Redesigning a minibinder against a DUF5678 domain-containing protein

The target is a DUF5678 domain-containing protein from Acidobacteriota: MATLEQIINEARALTPAERRRLHQVLERELEQPAPAKESKPAYPTHEQERAWLEAHRDEYLGEWVALDGDRLLAHGPDARKVYEAARAKGVEAPFVERVQPKVDAFMGGWL

The starting binder is: SPERRRLIERFYEYFERYMEERDERDLRVLFEILEEVLEDEEFWEYFEEKEPPNHSDVFYVIALYRKWKRRNQQ

In silico complex, binder last:
């Protein structure tokens, strides 16, 4: 795909009318703060998966787990193998994490 | 290899930028890097070395890459 510099150079070859139109479009886009346009939701929060981890942390401590909601798809010592096993069950984007020792719930790095 | 490690480090630079900005141009760069490194054990060794908790975000990007790759196969 073209770089920004290529786009700028192409804009310089436009007719004056096309250049004014381009300028108007760009001005309007810069004036609007770009709130998230509603289309697809952003990256999921994984609340179910995190709740699962809280409930099962001691059982799988130190292992990798692959989750889809509240369902454990795979677990084991190798992240790649765990991810691939989850894919073999038909889940394209599993939640994959290494199970860590519990940290203080208020310690998200700010208390 | 130094060249491979540098490429993997670039993957994480663009990954952090994509997760912050969600620019699809950065996503395309991530796909090009994944094409080269996803099957390489050095990428997975680096992945396991990284500090949590953002491992699931990396797998999300990998899933997008595999979807894109399937779409581009005839």
């Amino acid at each position: 795909m073209a770089t920004l510099e290529q786009i700028i150079n192409e804009a310089r070859a436009l007719t004056p009318a096309e250049r004014r139109r381009l300028h108007q479009v760009l001005e309007r886009e810069l004036e609007q703060p770009a709130p998230a346009k509603e289309s697809k939701p952003a990256y999921p929060t994984h609340e179910q998966e995190r709740a699962w981890l809280e409930a099962h942390r001691d059982e799988y401590l130190g292992e990798w787990v692959a989750l889809d909601g509240d369902r454990l798809l795979a677990h084991g010592p190798d992240a790649r193998k765990v991810y691939e096993a989850a894919r073999a069950k038909g889940v394209e984007a599993p939640f994959v994490e290494r199970v860590q020792p519990k940290v203080d719930a208020f310690m998200g790095g700010w208390l | 290899s130094p060249e491979r490690r540098r490429l993997i480090e670039r993957f994480y630079e663009y990954f952090e930028r994509y997760m912050e900005e969600r620019d699809e141009r950065d996503l395309r760069v991530l796909f090009e890097i994944l094409e080269e490194v996803l099957e390489d054990e050095e990428f997975w060794e680096y992945f396991e070395e990284k500090e949590p908790p953002n491992h699931s975000d990396v797998f999300y990007v990998i899933a997008l890459y595999r979807k894109w790759k399937r779409r581009n196969q005839q």

Every structure and binding outcome here is computed, not measured.

Should Ser56Val/Asp57Val, in binder helix 4, be kept or cut, or does it make no difference? Predicted binding is flat, so the starting design remains the parent sequence, the best so far. Ser56 and Asp57 form hydrogen bonds with target Glu97 and Tyr43, whereas the valines only rest against those residues. A new salt bridge between binder Glu48 and target Arg98 may compensate.

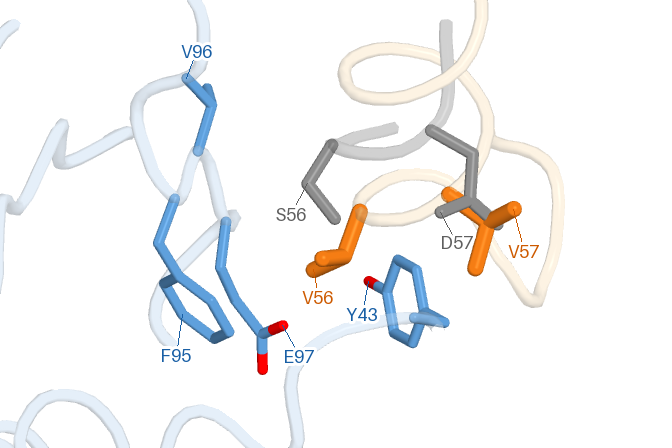
Ser56Val/Asp57Val is shown with old side chains gray, new ones orange, and target Tyr43, Phe95, Val96 and Glu97 blue. These views use one predicted model apiece and draw its polar contacts as dashes; some don't hold up in repeat predictions, and the text doesn't count them.

Does Glu39Tyr/Phe59Tyr make a weaker binder? Yes, it is predicted to be weaker and is dropped. In the parent sequence, loop residue Glu39 forms a salt bridge with target Arg80, and Phe59 in helix 4 lies against target Tyr83 and Val96. The candidate cannot be placed reliably; the lost charge, a hydroxyl in a hydrophobic patch, or both could be responsible.

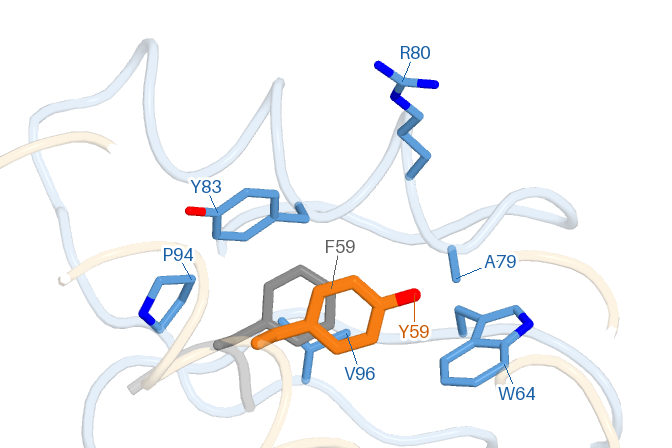
Phe59Tyr is shown with target Trp64, Ala79, Tyr83 and Val96.

Is Glu48Lys, in binder helix 3, affinity-enhancing, affinity-reducing or affinity-neutral? It is modelled as neutral and is not adopted. Glu48 sits near the similarly charged target Asp78 but hydrogen-bonds to the backbone of target Ala79. Lysine makes no lasting contact, so relief from repulsion may cancel the lost bond.

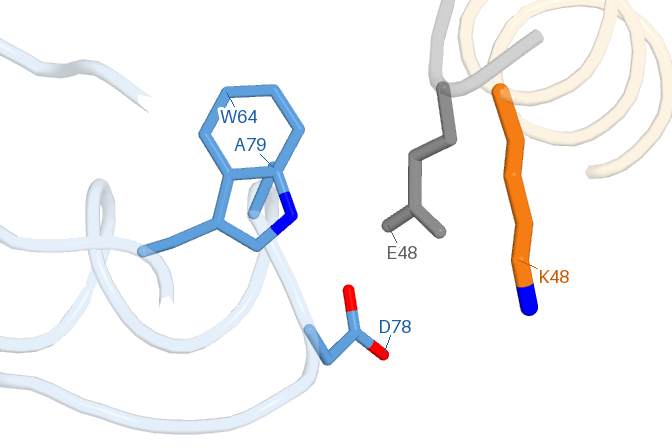
Glu48Lys is shown with target Trp64, Asp78 and Ala79.

Does Ala63Ser, in binder helix 4, weaken binding? No, it greatly strengthens predicted binding and enters the parent sequence. Alanine simply touches target Ala93. As the binder shifts, serine keeps that contact and adds hydrogen bonds to target Tyr83 and the backbone of target Glu92. Its hydroxyl probably satisfies these polar groups while needing little extra room.

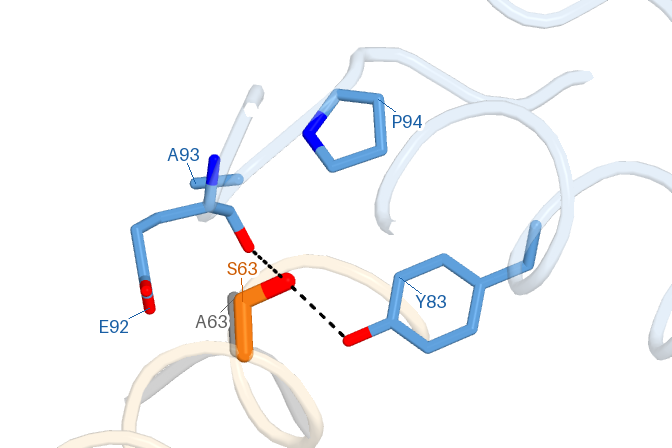
Ala63Ser is shown with target Tyr83, Glu92, Ala93 and Pro94.

Would you agree that Tyr14Asn, in binder helix 1, gives a better binder? The prediction is about equal, so the parent sequence stands. Neither residue touches the target consistently.

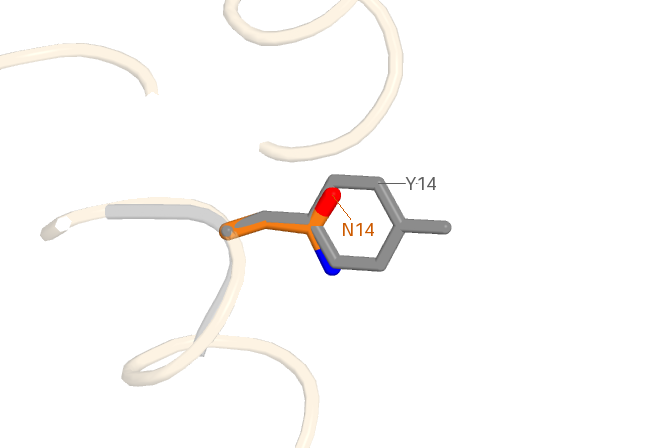
Tyr14Asn is shown with no target residue close enough to draw.

What is your call on His55Asp/Phe59Glu, in binder helix 4: keep, cut or indifferent? Cut, because predicted binding worsens sharply. His55 leans on target Trp64 and hydrogen-bonds to target Glu97, while Phe59 covers target Ala79, Tyr83 and Val96. No reliable complex emerges for the candidate. Aspartate may repel Glu97, and burying glutamate in a hydrophobic patch is probably costly.

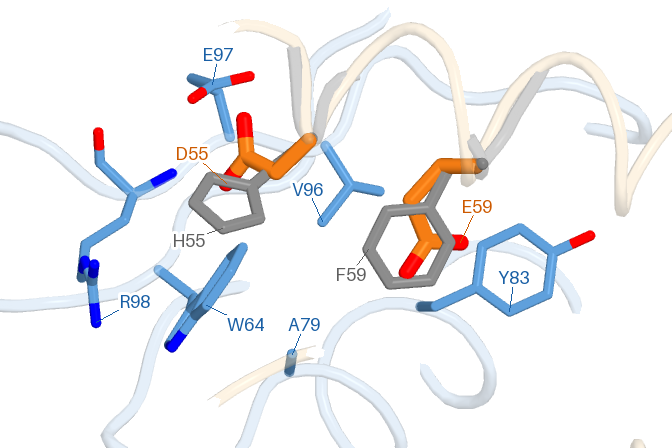
His55Asp/Phe59Glu is overlaid on the earlier complex, with target Trp64, Ala79, Tyr83, Val96 and Glu97.

Is the Phe47Trp/Tyr60Pro candidate a weaker binder? Yes, it is computed to be far weaker and is discarded. In helix 3, tryptophan retains phenylalanine's contacts with target Trp64 and Ala79. Proline gives up tyrosine's contacts with target Tyr43 and Pro44, and Tyr43 also loses its contact with binder Met19 and its hydrogen bond to binder Asp57. Proline may distort helix 4, though either replacement could contribute.

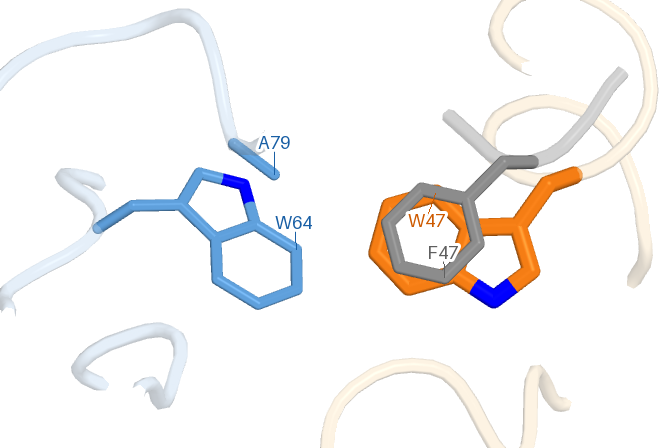
Phe47Trp is shown with target Trp64 and Ala79.

How would you categorise Glu48Phe/Glu51Arg: enhancing, reducing or neutral? It reduces predicted affinity and is rejected. Phenylalanine still meets target Trp64 and Ala79 but cannot make glutamate's hydrogen bond to the Ala79 backbone. Binder loop position 51, previously free, now brings a positive charge near target Arg98. Both changes plausibly hurt.

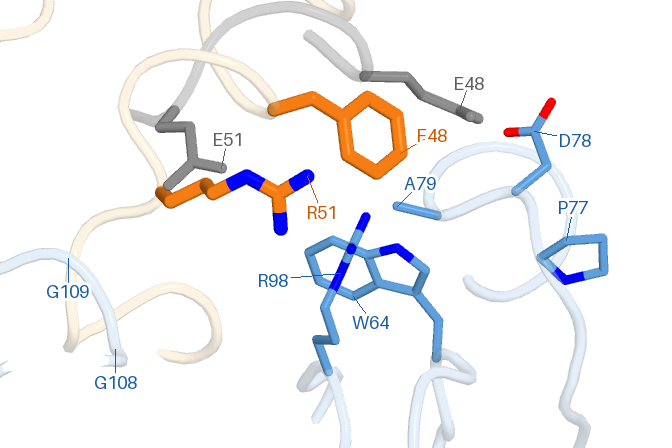
Glu48Phe/Glu51Arg is shown with target Trp64, Asp78, Ala79 and Arg98.

Does Ser63Met/Leu64Met, in binder helix 4, weaken binding? Yes, modelled binding falls, and the parent sequence stays. Met63 touches target Glu92 and Ala93 but loses serine's hydrogen bonds, and binder Phe59 and Ile62 part from target Ala79 and Tyr83, respectively. A new contact between Met64 and target Pro41 apparently cannot compensate.

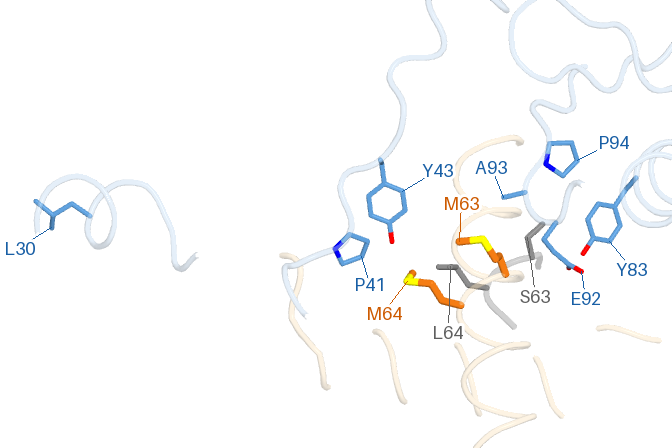
Ser63Met/Leu64Met is shown with target Pro41, Tyr83, Glu92 and Ala93.

Would you agree that Arg4Met/Glu32Leu/Glu48Gln/Pro52Leu binds better? The prediction agrees, and this becomes the parent sequence. Gln48 removes the negative charge beside target Asp78, keeps the hydrogen bond to target Ala79, and adds bonds to the backbone of target Pro77 and, through its own backbone, to target Arg98.

The other replaced residues have no stable contacts in the previous design. Now Leu32 in helix 2 settles against target Val25, Leu26 and Glu29, loop residue Leu52 grazes target Gln100, and Met4 in helix 1 stays free. Gln48 and Leu32 are plausible contributors, but neither is tested alone.

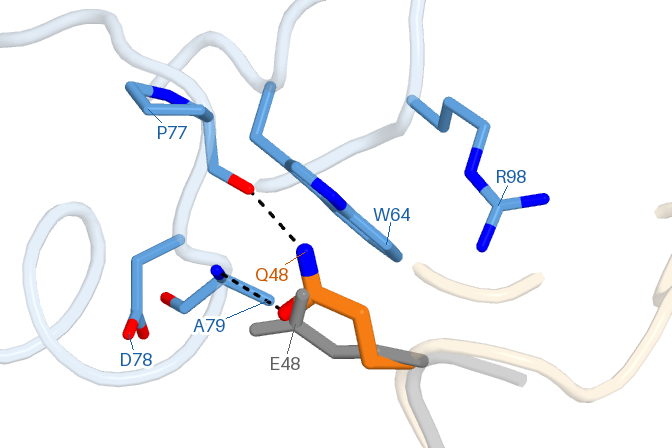
Glu48Gln is shown with target Trp64, Pro77, Asp78, Ala79 and Arg98.

Is Glu3Gln, in binder helix 1, one to keep, to cut or to shrug at? Predicted binding is flat, so Glu3 stays. Trading contact with target Ala13 for a faint touch on target Arg20 seems to matter little.

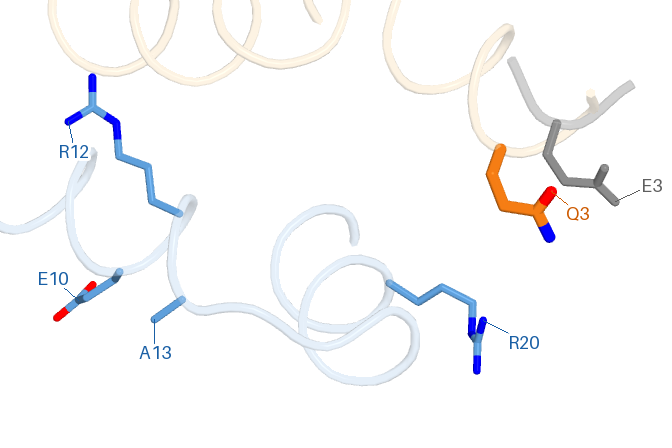
Glu3Gln is shown with target Glu10, Arg12, Ala13 and Arg20.

Does Phe47Tyr make a weaker binder? Yes, a far weaker one by prediction, so it is dropped. Both rings contact target Trp64 and Ala79, but the binder shifts and its Gln48 loses the hydrogen bond to target Pro77. The added hydroxyl may be hard to accommodate against this largely nonpolar surface.

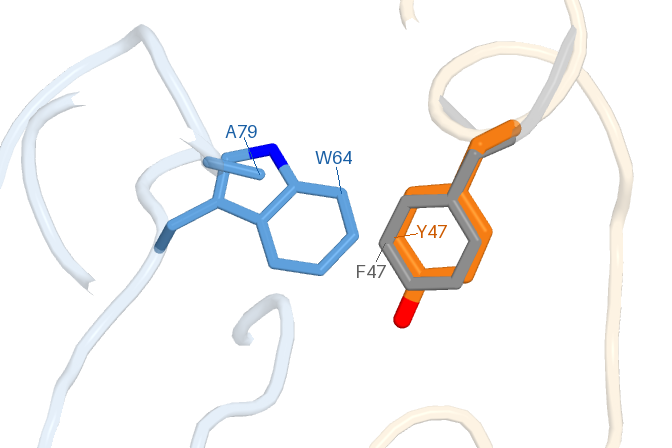
Phe47Tyr is shown with target Trp64 and Ala79.

Does Phe47Asn/Gln48His/Glu51Tyr/Arg66Glu count as enhancing, reducing or neutral? It is neutral for computed affinity and is not carried forward. Asn47 only brushes target Trp64 and Ala79, and His48 loses the bonds to target Pro77 and Ala79. Binder positions 51 and 66 give up salt bridges with target Arg98 and Glu84, respectively. In possible compensation, Tyr51 lies against target Gln100, and Glu66 removes a like charge beside target Arg87.

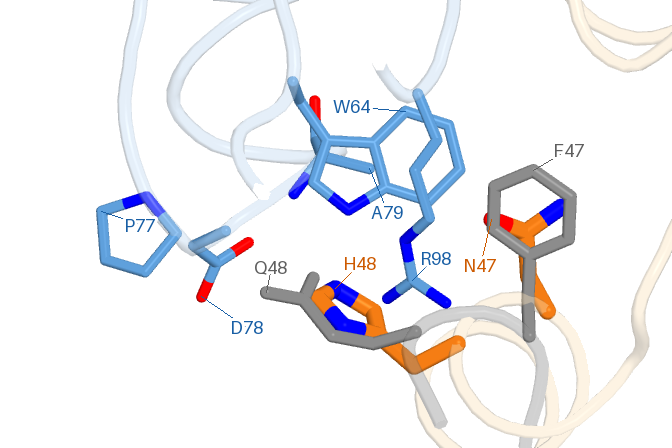
Phe47Asn/Gln48His is shown with target Trp64, Pro77, Ala79 and Arg98.

Does Asn54Glu, in a binder loop, weaken binding? No, predicted binding looks unaffected, and Asn54 stays. A faint contact with target Glu97 gives way to a salt bridge with target Arg50. That gain may be offset as binder Phe59 leaves target Trp64 and Ala79 and binder Ser63 loses its bond to target Tyr83.

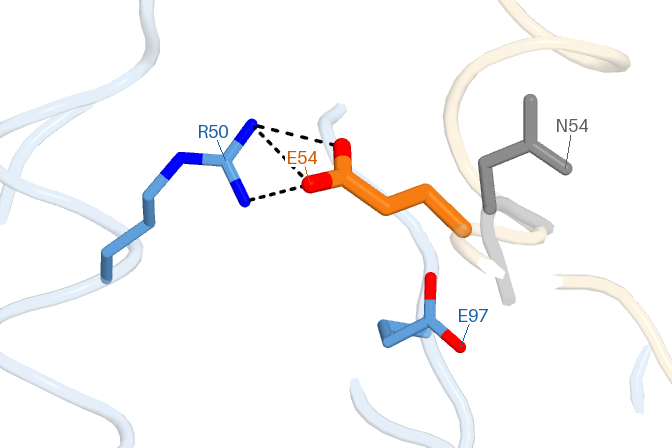
Asn54Glu is shown with target Arg50 and Glu97.

Would you accept the claim that Leu52Gln, in the same loop, binds better? It is modelled as about equal, so the parent sequence stands. One glancing contact, with target Gln100, is exchanged for another, with target Glu97. Binder Gln48 and Glu51 lose their links to target Pro77 and Arg98, respectively, without evident cost.

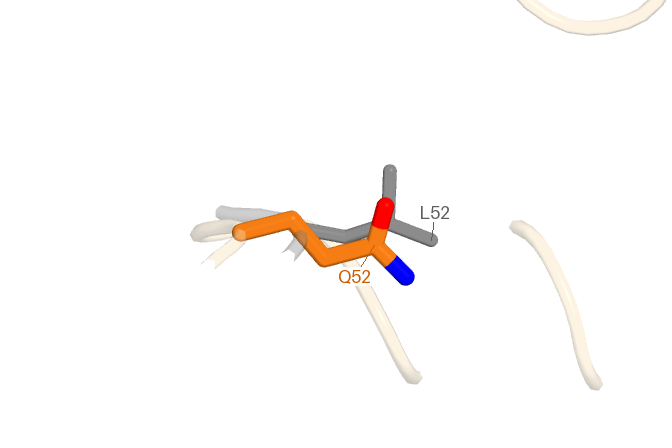
Leu52Gln is shown with no target residue close enough to draw.

What is your call on Tyr12Phe/Glu49Ser: keep, cut or indifferent? Keep, because predicted binding improves, and both join the parent sequence. Position 12 in helix 1 has no lasting contact either way, and position 49 in helix 3 loses a slight touch on target Arg98. Binder Val29 and Gln48 gain contacts with target Ile7 and Ala79, while binder Phe47 leaves target Trp64 and Ala79. These contacts do not clearly explain the gain.

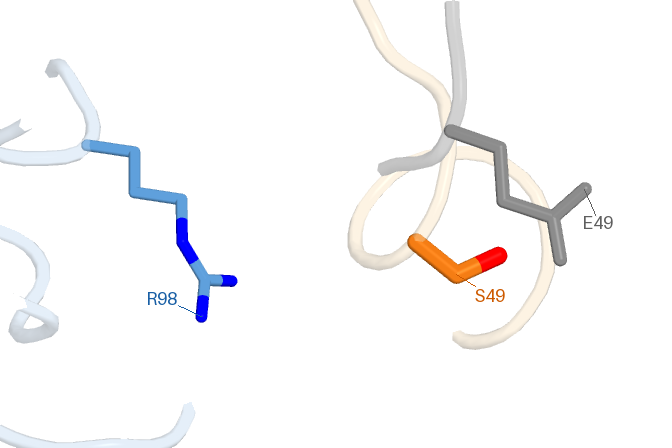
Glu49Ser is shown with target Arg98.

Does Arg28Asn, in binder helix 2, make a weaker binder? No, expected binding is about unchanged, and Arg28 stays. Arginine forms a salt bridge with target Glu29 and touches target Pro35, whereas asparagine only skims Glu29, so that bridge appears dispensable.

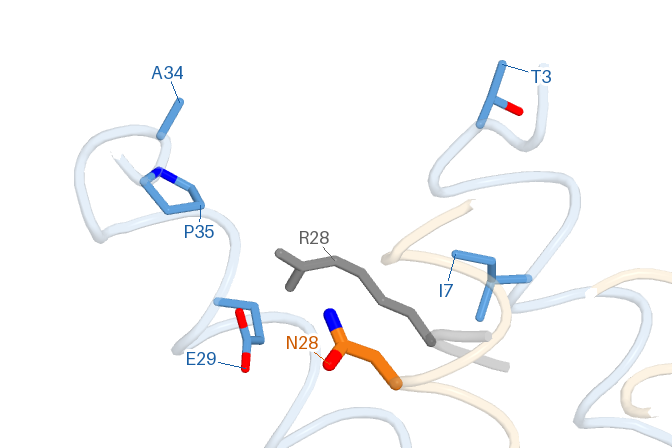
Arg28Asn is shown with target Ile7, Glu29 and Pro35.

Is Phe47Leu affinity-enhancing, affinity-reducing or affinity-neutral? It enhances predicted affinity and is adopted. Neither side chain holds a target contact in this background. The binder shifts, its Tyr60 reaches target Ala93, and its Arg10 loses a salt bridge with target Glu10. The benefit may be indirect, and the contacts leave its cause open.

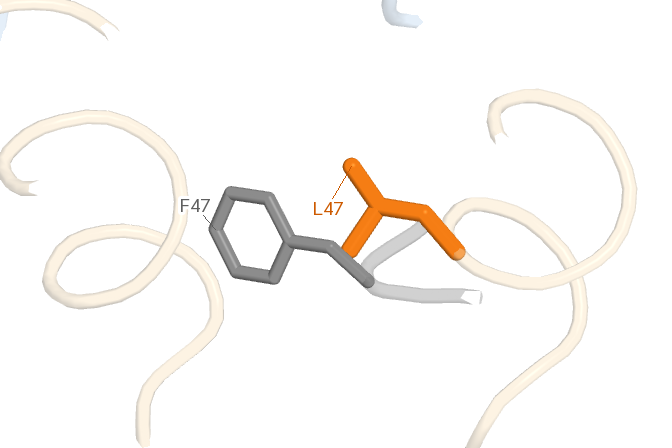
Phe47Leu is shown with no target residue close enough to draw.

The best design overall carries Arg4Met/Tyr12Phe/Glu32Leu/Phe47Leu/Glu48Gln/Glu49Ser/Pro52Leu/Ala63Ser. It has a confidently modelled interface and is predicted to bind far better than the starting design.

Its sequence is: SPEMRRLIERFFEYFERYMEERDERDLRVLFLILEEVLEDEEFWEYLQSKELPNHSDVFYVISLYRKWKRRNQQ

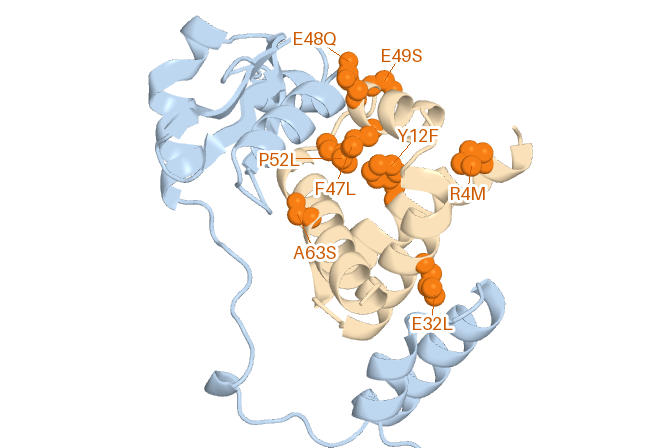
The final complex shows the target in pale blue and the binder in pale orange, with replaced side chains as orange spheres.

The predictions favor an interface carried by binder helix 4. The clearest preference is a small hydrogen-bonding serine at position 63, facing target Tyr83 and the Glu92 backbone. Around it, the best design keeps Phe59 against target Trp64, Ala79, Tyr83 and Val96, Tyr60 against target Tyr43 and Pro44, and His55 between target Trp64 and Glu97. Neutral, polar Gln48 appears to suit the target backbone near Asp78, while binder Glu39 and Arg70 pair with target Arg80 and Glu92. Unlike that of Ser63, these contributions are not isolated.

The predictions favor leucine at binder position 47 and strongly disfavor tyrosine there. Combined replacements also suggest avoiding acids at 55 and 59, proline at 60, bulk at 63, and a positive charge beside target Arg98.